# Substitutions in a minibinder against a MazG catalytic core protein

The target is an NTP pyrophosphohydrolase MazG putative catalytic core domain-containing protein from Streptomycetaceae.

Target sequence: MWRWLEREQPVGGREGLLLRVLKLSEEVGEVAEAVIGATGQNPRKGTTHTWDDVGAELCDVALTALVALRTLTPEPGRVFAHHLARVADRSLTTDS

Starting binder: DDEEELEEELEEIAEEMEELSEEIEEEASQGEVSIALLIKAFAAMMKMNRYGIRVNLSADPDADDLERKAKRIRKRFLRFIQRVLSRA

Predicted complex (target, then binder):
Amino acid sequence: MWRWLEREQPVGGREGLLLRVLKLSEEVGEVAEAVIGATGQNPRKGTTHTWDDVGAELCDVALTALVALRTLTPEPGRVFAHHLARVADRSLTTDS
Amino acid sequence: DDEEELEEELEEIAEEMEELSEEIEEEASQGEVSIALLIKAFAAMMKMNRYGIRVNLSADPDADDLERKAKRIRKRFLRFIQRVLSRA
Repeated sequence: MWRWLEREQPVGGREGLLLRVLKLSEEVGEVAEAVIGATGQNPRKGTTHTWDDVGAELCDVALTALVALRTLTPEPGRVFAHHLARVADRSLTTDS
Repeated sequence: DDEEELEEELEEIAEEMEELSEEIEEEASQGEVSIALLIKAFAAMMKMNRYGIRVNLSADPDADDLERKAKRIRKRFLRFIQRVLSRA
């Protein structure tokens, strides 16, 4: 996965980060559309998406965020895993 | 009236994206696109995202055409910037 992320990032530096952030903005729009479609909140079309579609769009957001993170750190996997552990710890102790 | 507002808003965002595209291309031909200009491109994308939510939630039957236009314009704008930055 991380080698694939490195191959998928031909534009580096600040431009590469801003390009990935720009792509994130598009993908957030796709998530919103998918959620509206999955919940049937579009009064013209009703239900147009599945929750699997929402999941796929969220995966796209996560992948693009990781590619963007790679422009800020040589170890995006370690940074992500560390942050994930912190978030999981906070969620488990809060819910408990 | 609501459809007229939706159409006018889309035209304004589209014009902003066209102007940004021309500025981005010119700066790229000069070697490097400025961060300030790319932040403006991000802001325009976010305006289009908010527009997409509005048309997705609208009961106006003409919103379907506006939704398709918005998605096409947003996709073309992003793909244009990607191509320009890959050449630079």

All structures and binding outcomes here are computed predictions, and none has been tested experimentally.

## Round 1: Leu85 to Met

Bearing Leu85 to Met, the binder is predicted to bind about as strongly as before. Both side chains reach from helix 3 to target Leu19, so one hydrophobic contact seems to replace another. The starting design remains the current lead.

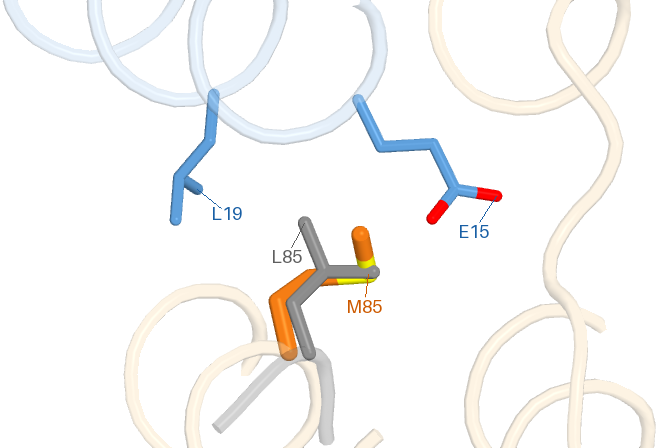
Leu85 to Met near target Glu15 and Leu19, with the old side chain gray, the new one orange and target residues blue. Throughout, dashed lines are the polar contacts of just the one model drawn; the discussion ignores those that don't recur across predictions.

## Round 2: Val33 to Ile, Leu38 to Phe, Ile39 to Leu

Together, these substitutions appear to improve predicted binding greatly. On helix 2, Leu38 meets only target Leu18, whereas Phe38 also covers Val21 and Leu22, plausibly burying more of this hydrophobic patch. In the loop, Val33 grazes target Glu15, while Ile33 makes a backbone hydrogen bond to target Arg14. Position 39 has no steady target contact either way. The individual contributions are unresolved, and all three enter the current lead.

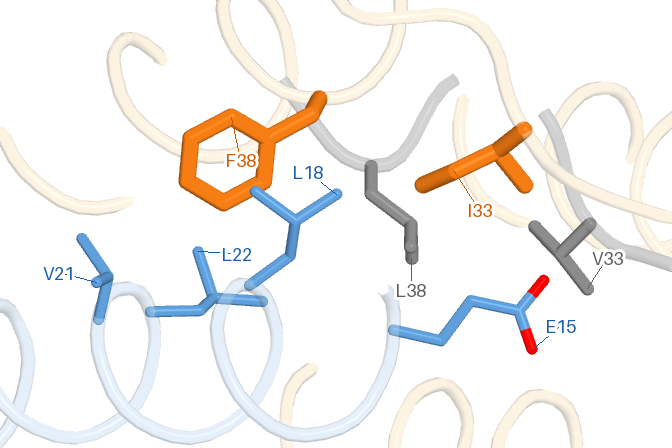
Leu38 to Phe and Val33 to Ile near target Glu15, Leu18, Val21 and Leu22.

## Round 3: Met45 to Tyr

With Met45 to Tyr, predicted affinity falls sharply. Met45 lies against target Glu26, but the variant yields no reliable bound arrangement. A rigid ring may not fit where flexible methionine does, and the current lead keeps Met45.

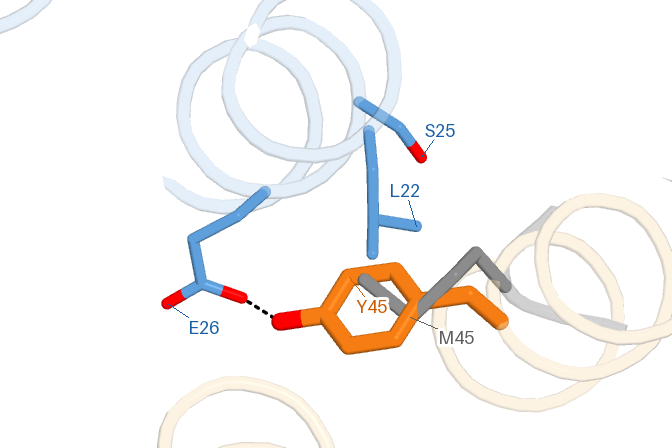
Met45 to Tyr near target Leu22, Ser25 and Glu26.

## Round 4: Ile33 to Met, Arg74 to Phe

When these substitutions are modeled, the complex is destabilized. Met33 lacks the backbone hydrogen bond that Ile33 makes to target Arg14. Phe74, on helix 3, still touches target Glu26 but offers no positive charge to this acidic surface. Either could be responsible, and neither is kept.

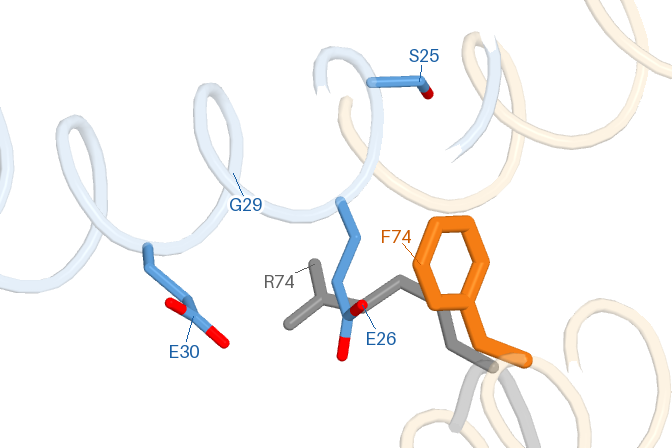
Arg74 to Phe near target Glu26, Gly29 and Glu30.

## Round 5: Phe42 to Ser

Bearing Phe42 to Ser, the binder is expected to bind less strongly. The ring on helix 2 covers target Val21, Leu22 and Ser25, which small, polar serine scarcely reaches. Binder Phe38 also loses target Val21. Reduced hydrophobic burial is the likely cause, and Phe42 stays.

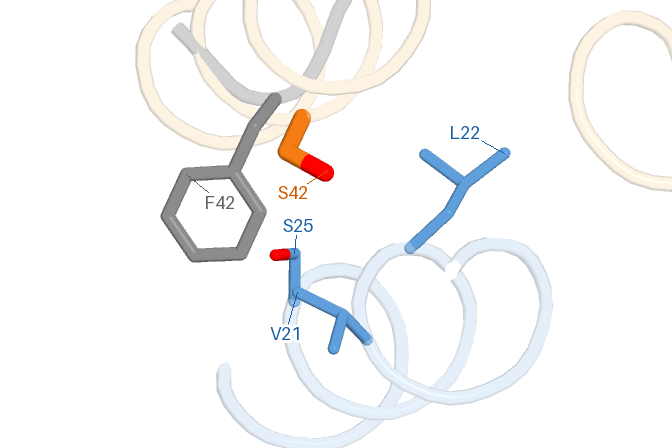
Phe42 to Ser near target Val21, Leu22 and Ser25.

## Round 6: Leu57 to Tyr, Asp64 to Trp

This pair appears to impair modeled binding. Tyr57, at the end of helix 2, keeps leucine's contacts with target Ile36 and Gln41. Trp64, on helix 3, rests against target Arg44 and Lys45 but cannot form aspartate's salt bridges with them. The lost charge pairing may matter, although Tyr57 could also contribute. Both are discarded.

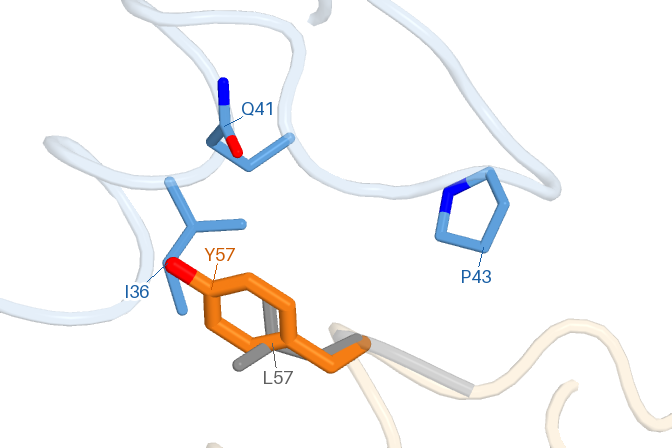
Leu57 to Tyr near target Ile36, Gln41 and Pro43.

## Round 7: Phe38 to Val, Met46 to Ala, Ile53 to Leu

With these substitutions, computed affinity drops steeply, and the binder cannot be placed with confidence. In the current lead, Phe38 covers target Leu18, Val21 and Leu22, Met46 meets target Ser25, and Ile53 meets target Ala32 and Ile36. Shrinking two side chains and reshaping another may undermine the fit of helix 2. None is retained.

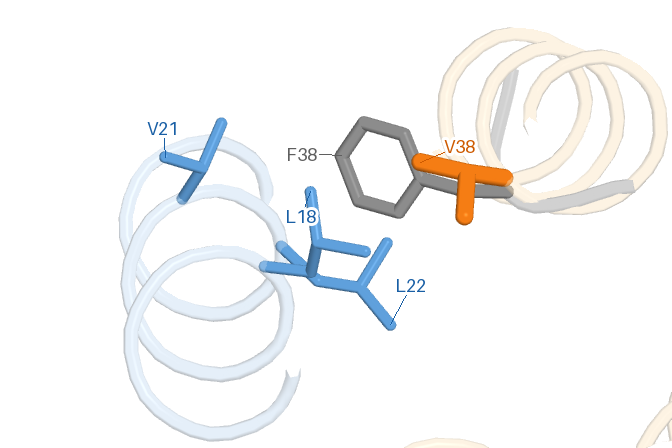
Phe38 to Val, overlaid on the earlier design's pose, near target Leu18, Val21 and Leu22.

## Round 8: Leu57 to Tyr, Glu67 to Asp, Leu85 to Met

When this set is modeled, the complex becomes less stable. Tyr57 again preserves leucine's contacts, and Met85 adds target Leu19 to a contact with Glu15. The shorter Asp67, on helix 3, loses the salt bridges to target Arg44 and Lys45 while staying near the like charge of target Glu33. Reach may therefore matter, but Tyr57, shared with round 6, remains a possible cause. The current lead stands.

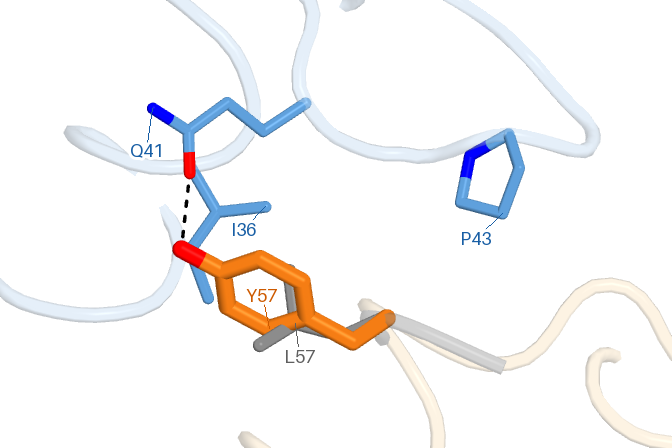
Leu57 to Tyr beside target Ile36, Gln41 and Pro43.

## Round 9: Ile53 to Pro, Val84 to Ala

Bearing this pair, the binder is predicted to bind far less strongly. Pro53 keeps target Ile36 but loses Ala32, while binder Met46 and Asn49 lose contact with target Ser25 and Gly29, respectively. Proline may distort helix 2. Position 84 has no steady target contact, though an effect on the fold is possible. Neither substitution is kept.

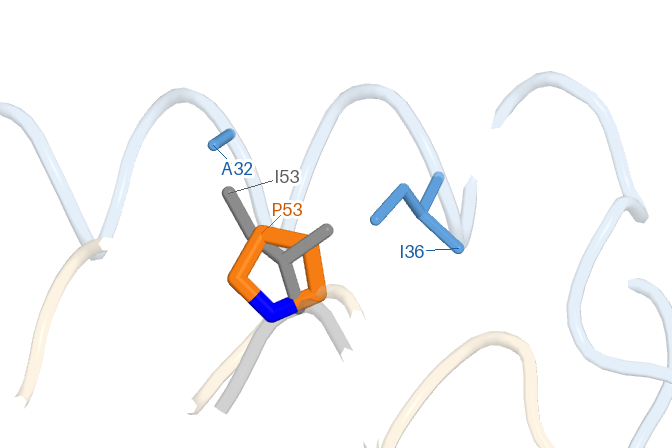
Ile53 to Pro near target Ala32 and Ile36.

## Round 10: Lys71 to Arg

Lys71 to Arg appears to have little effect on predicted binding. On helix 3, arginine keeps the salt bridge to target Glu33 and adds one to Glu30, while binder Arg74 and Lys75 also gain acidic partners. The extra pairing brings no clear benefit, perhaps because water competes for these charges. Lys71 stays.

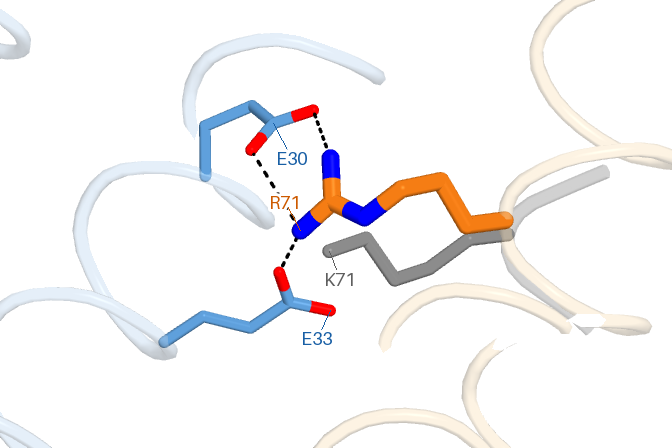
Lys71 to Arg near target Glu30 and Glu33.

## Round 11: Gly31 to Tyr, Ser58 to Ala, Ala59 to Tyr

With these loop substitutions, predicted affinity is much worse, and no dependable complex emerges. In the current lead, Gly31 brushes target Glu15, Ser58 makes a backbone hydrogen bond to target Arg44, and Ala59 touches target Pro43. Bulky tyrosines may crowd or reshape the loops, but the cause is unresolved. All three are dropped.

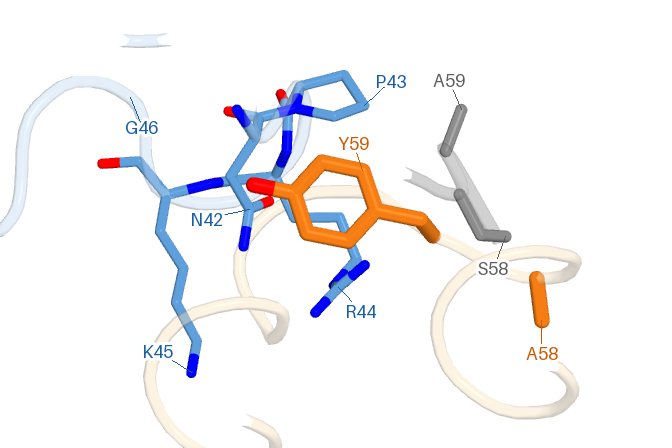
Ala59 to Tyr and Ser58 to Ala, overlaid on the earlier design's pose, near target Asn42, Pro43, Arg44 and Lys45.

## Round 12: Asn49 to Ser

When Asn49 to Ser is modeled, the complex is weakened. Both helix 2 residues hydrogen bond to the backbone of target Ser25, but serine loses target Gly29, and binder Ile53 loses target Ile36. Asparagine seems to fill space as well as supply a hydrogen bond, and it is retained.

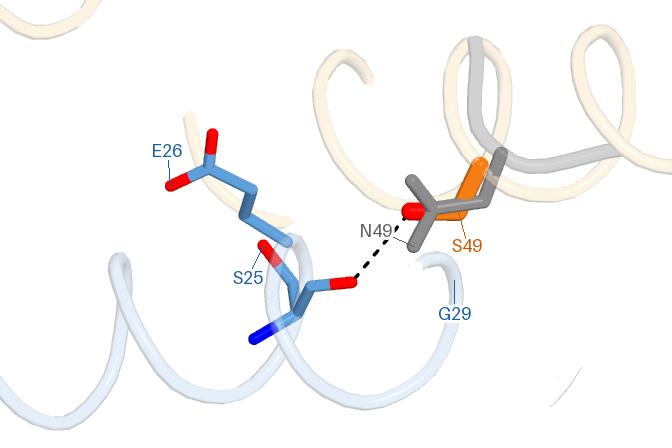
Asn49 to Ser near target Ser25, Glu26 and Gly29.

## Round 13: Glu32 to Ser

Bearing Glu32 to Ser, the binder is predicted to bind more strongly. The loop glutamate forms a salt bridge with target Arg14 but also sits near the negative charge of target Glu15. Neutral serine only skims both, so relief of repulsion may outweigh the lost bridge. Ser32 joins the current lead.

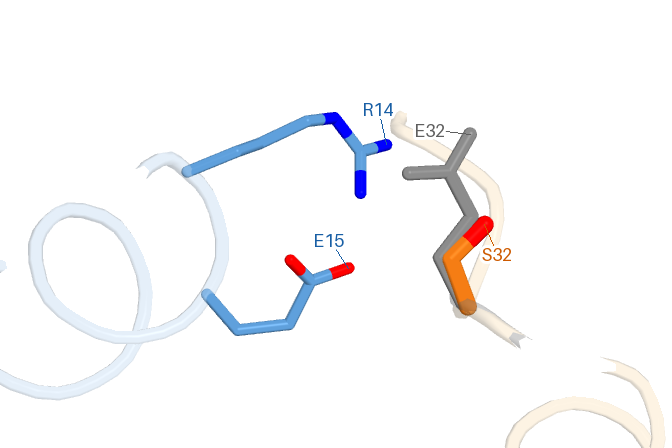
Glu32 to Ser near target Arg14 and Glu15.

## Round 14: Phe38 to Val, Ile53 to Lys

These substitutions appear to impair modeled binding severely. Val38 keeps target Leu18 but loses Val21. Lys53 loses target Ala32 and hardly reaches Ile36, and binder Ile35 and Met46 also lose contacts. Hydrophobic packing probably suffers at both ends of helix 2, and the current lead is unchanged.

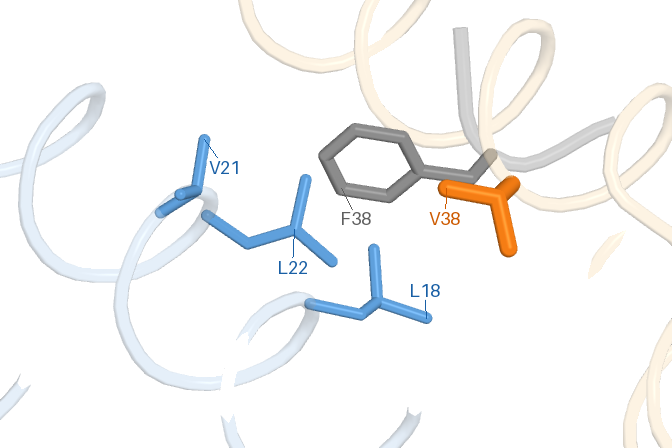
Phe38 to Val near target Leu18, Val21 and Leu22.

## Round 15: Gly52 to Ile, Leu78 to Phe

With this pair, predicted affinity improves. Gly52 has no steady target contact, whereas Ile52 reaches from helix 2 to target Glu33. On helix 3, Phe78 keeps leucine's contacts with target Leu22 and Lys23 and exchanges Glu26 for the hydrophobic Leu19. Binder Arg74 also gains a salt bridge to target Glu33. Fuller packing at either site could explain the gain, and both substitutions enter the current lead.

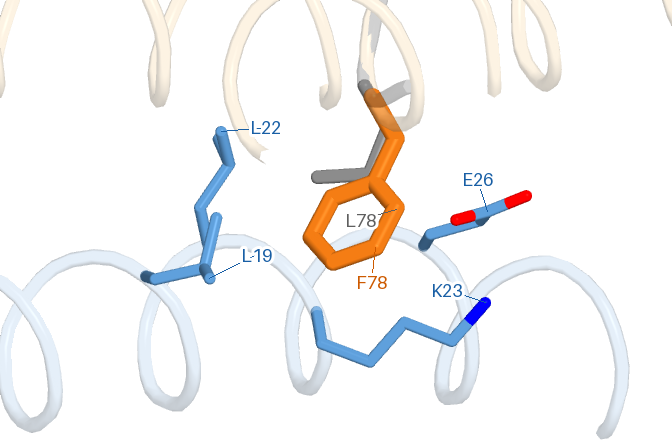
Leu78 to Phe near target Leu19, Leu22, Lys23 and Glu26.

## Round 16: Phe78 to Lys

When Phe78 to Lys is modeled, the complex is destabilized. Lysine forms salt bridges with target Glu26, Glu27 and Glu30 but gives up target Leu19 and Leu22. Charge pairing apparently cannot replace hydrophobic burial here, so Phe78 stays.

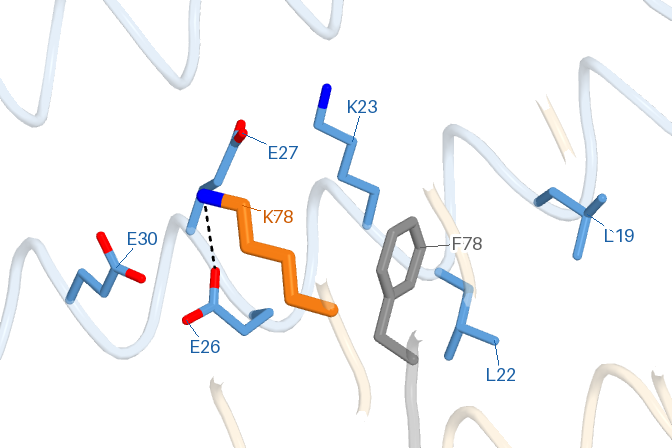
Phe78 to Lys near target Leu19, Leu22, Lys23, Glu26, Glu27 and Glu30.

## Round 17: Phe38 to Tyr, Val55 to Thr

Bearing these substitutions, the binder is expected to bind much less strongly. Tyr38 keeps target Leu18 but leaves Val21 and Leu22 for Glu15, perhaps because its hydroxyl resists burial. Thr55, on helix 2, preserves valine's backbone hydrogen bond to target Arg44, though its own effect is not isolated. Neither is kept.

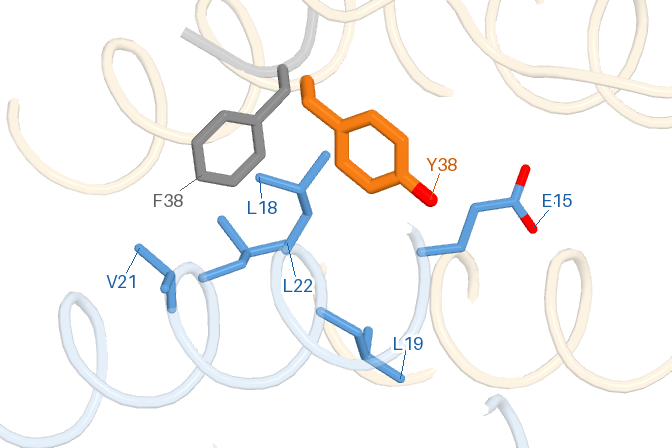
Phe38 to Tyr near target Glu15, Leu18, Val21 and Leu22.

## The final design

The best design, from round 15, carries Glu32 to Ser, Val33 to Ile, Leu38 to Phe, Ile39 to Leu, Gly52 to Ile and Leu78 to Phe. Its interface is modeled with confidence, and it is predicted to bind far better than the starting design.

Final binder: DDEEELEEELEEIAEEMEELSEEIEEEASQGSISIALFLKAFAAMMKMNRYIIRVNLSADPDADDLERKAKRIRKRFFRFIQRVLSRA

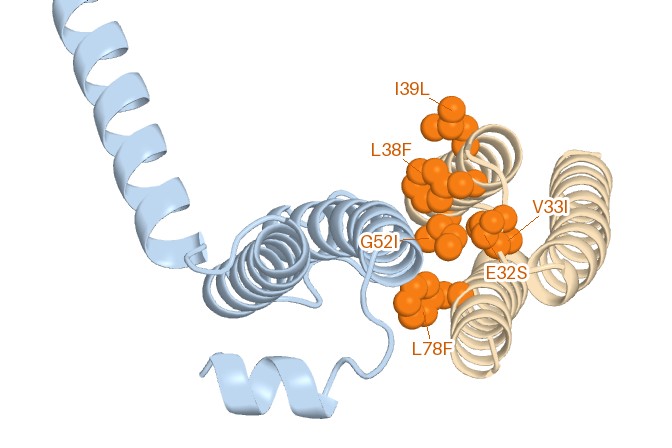
The final complex, with the target pale blue, the binder pale orange and side chains that differ from the start as orange spheres.

## What the predictions favor for this target

The predictions favor hydrophobic coverage of target Leu18, Leu19, Val21 and Leu22, supplied by binder Phe38, Phe42 and Phe78. Single substitutions support this at positions 42 and 78, while the evidence at 38 comes from combinations. Along helix 2, they favor flexible Met45, Asn49 at the target's Ser25 backbone, and aliphatic Ile52 and Ile53 against target Glu33, Ala32 and Ile36.

Around this core, the favored design pairs binder Asp64 and Glu67 with target Arg44 and Lys45, and binder Lys71 and Arg74 with target Glu33. Its position 32 is small and neutral beside target Glu15, and Ile33, Val55, Asn56 and Ser58 make backbone hydrogen bonds to the target.

The predictions argue against small or polar replacements for the phenylalanines, tyrosine at 45, serine at 49 and trading hydrophobic contact for salt bridges. Less certainly, they disfavor proline or lysine at 53, tyrosine at 57 and bulky residues at loop positions 31 and 59.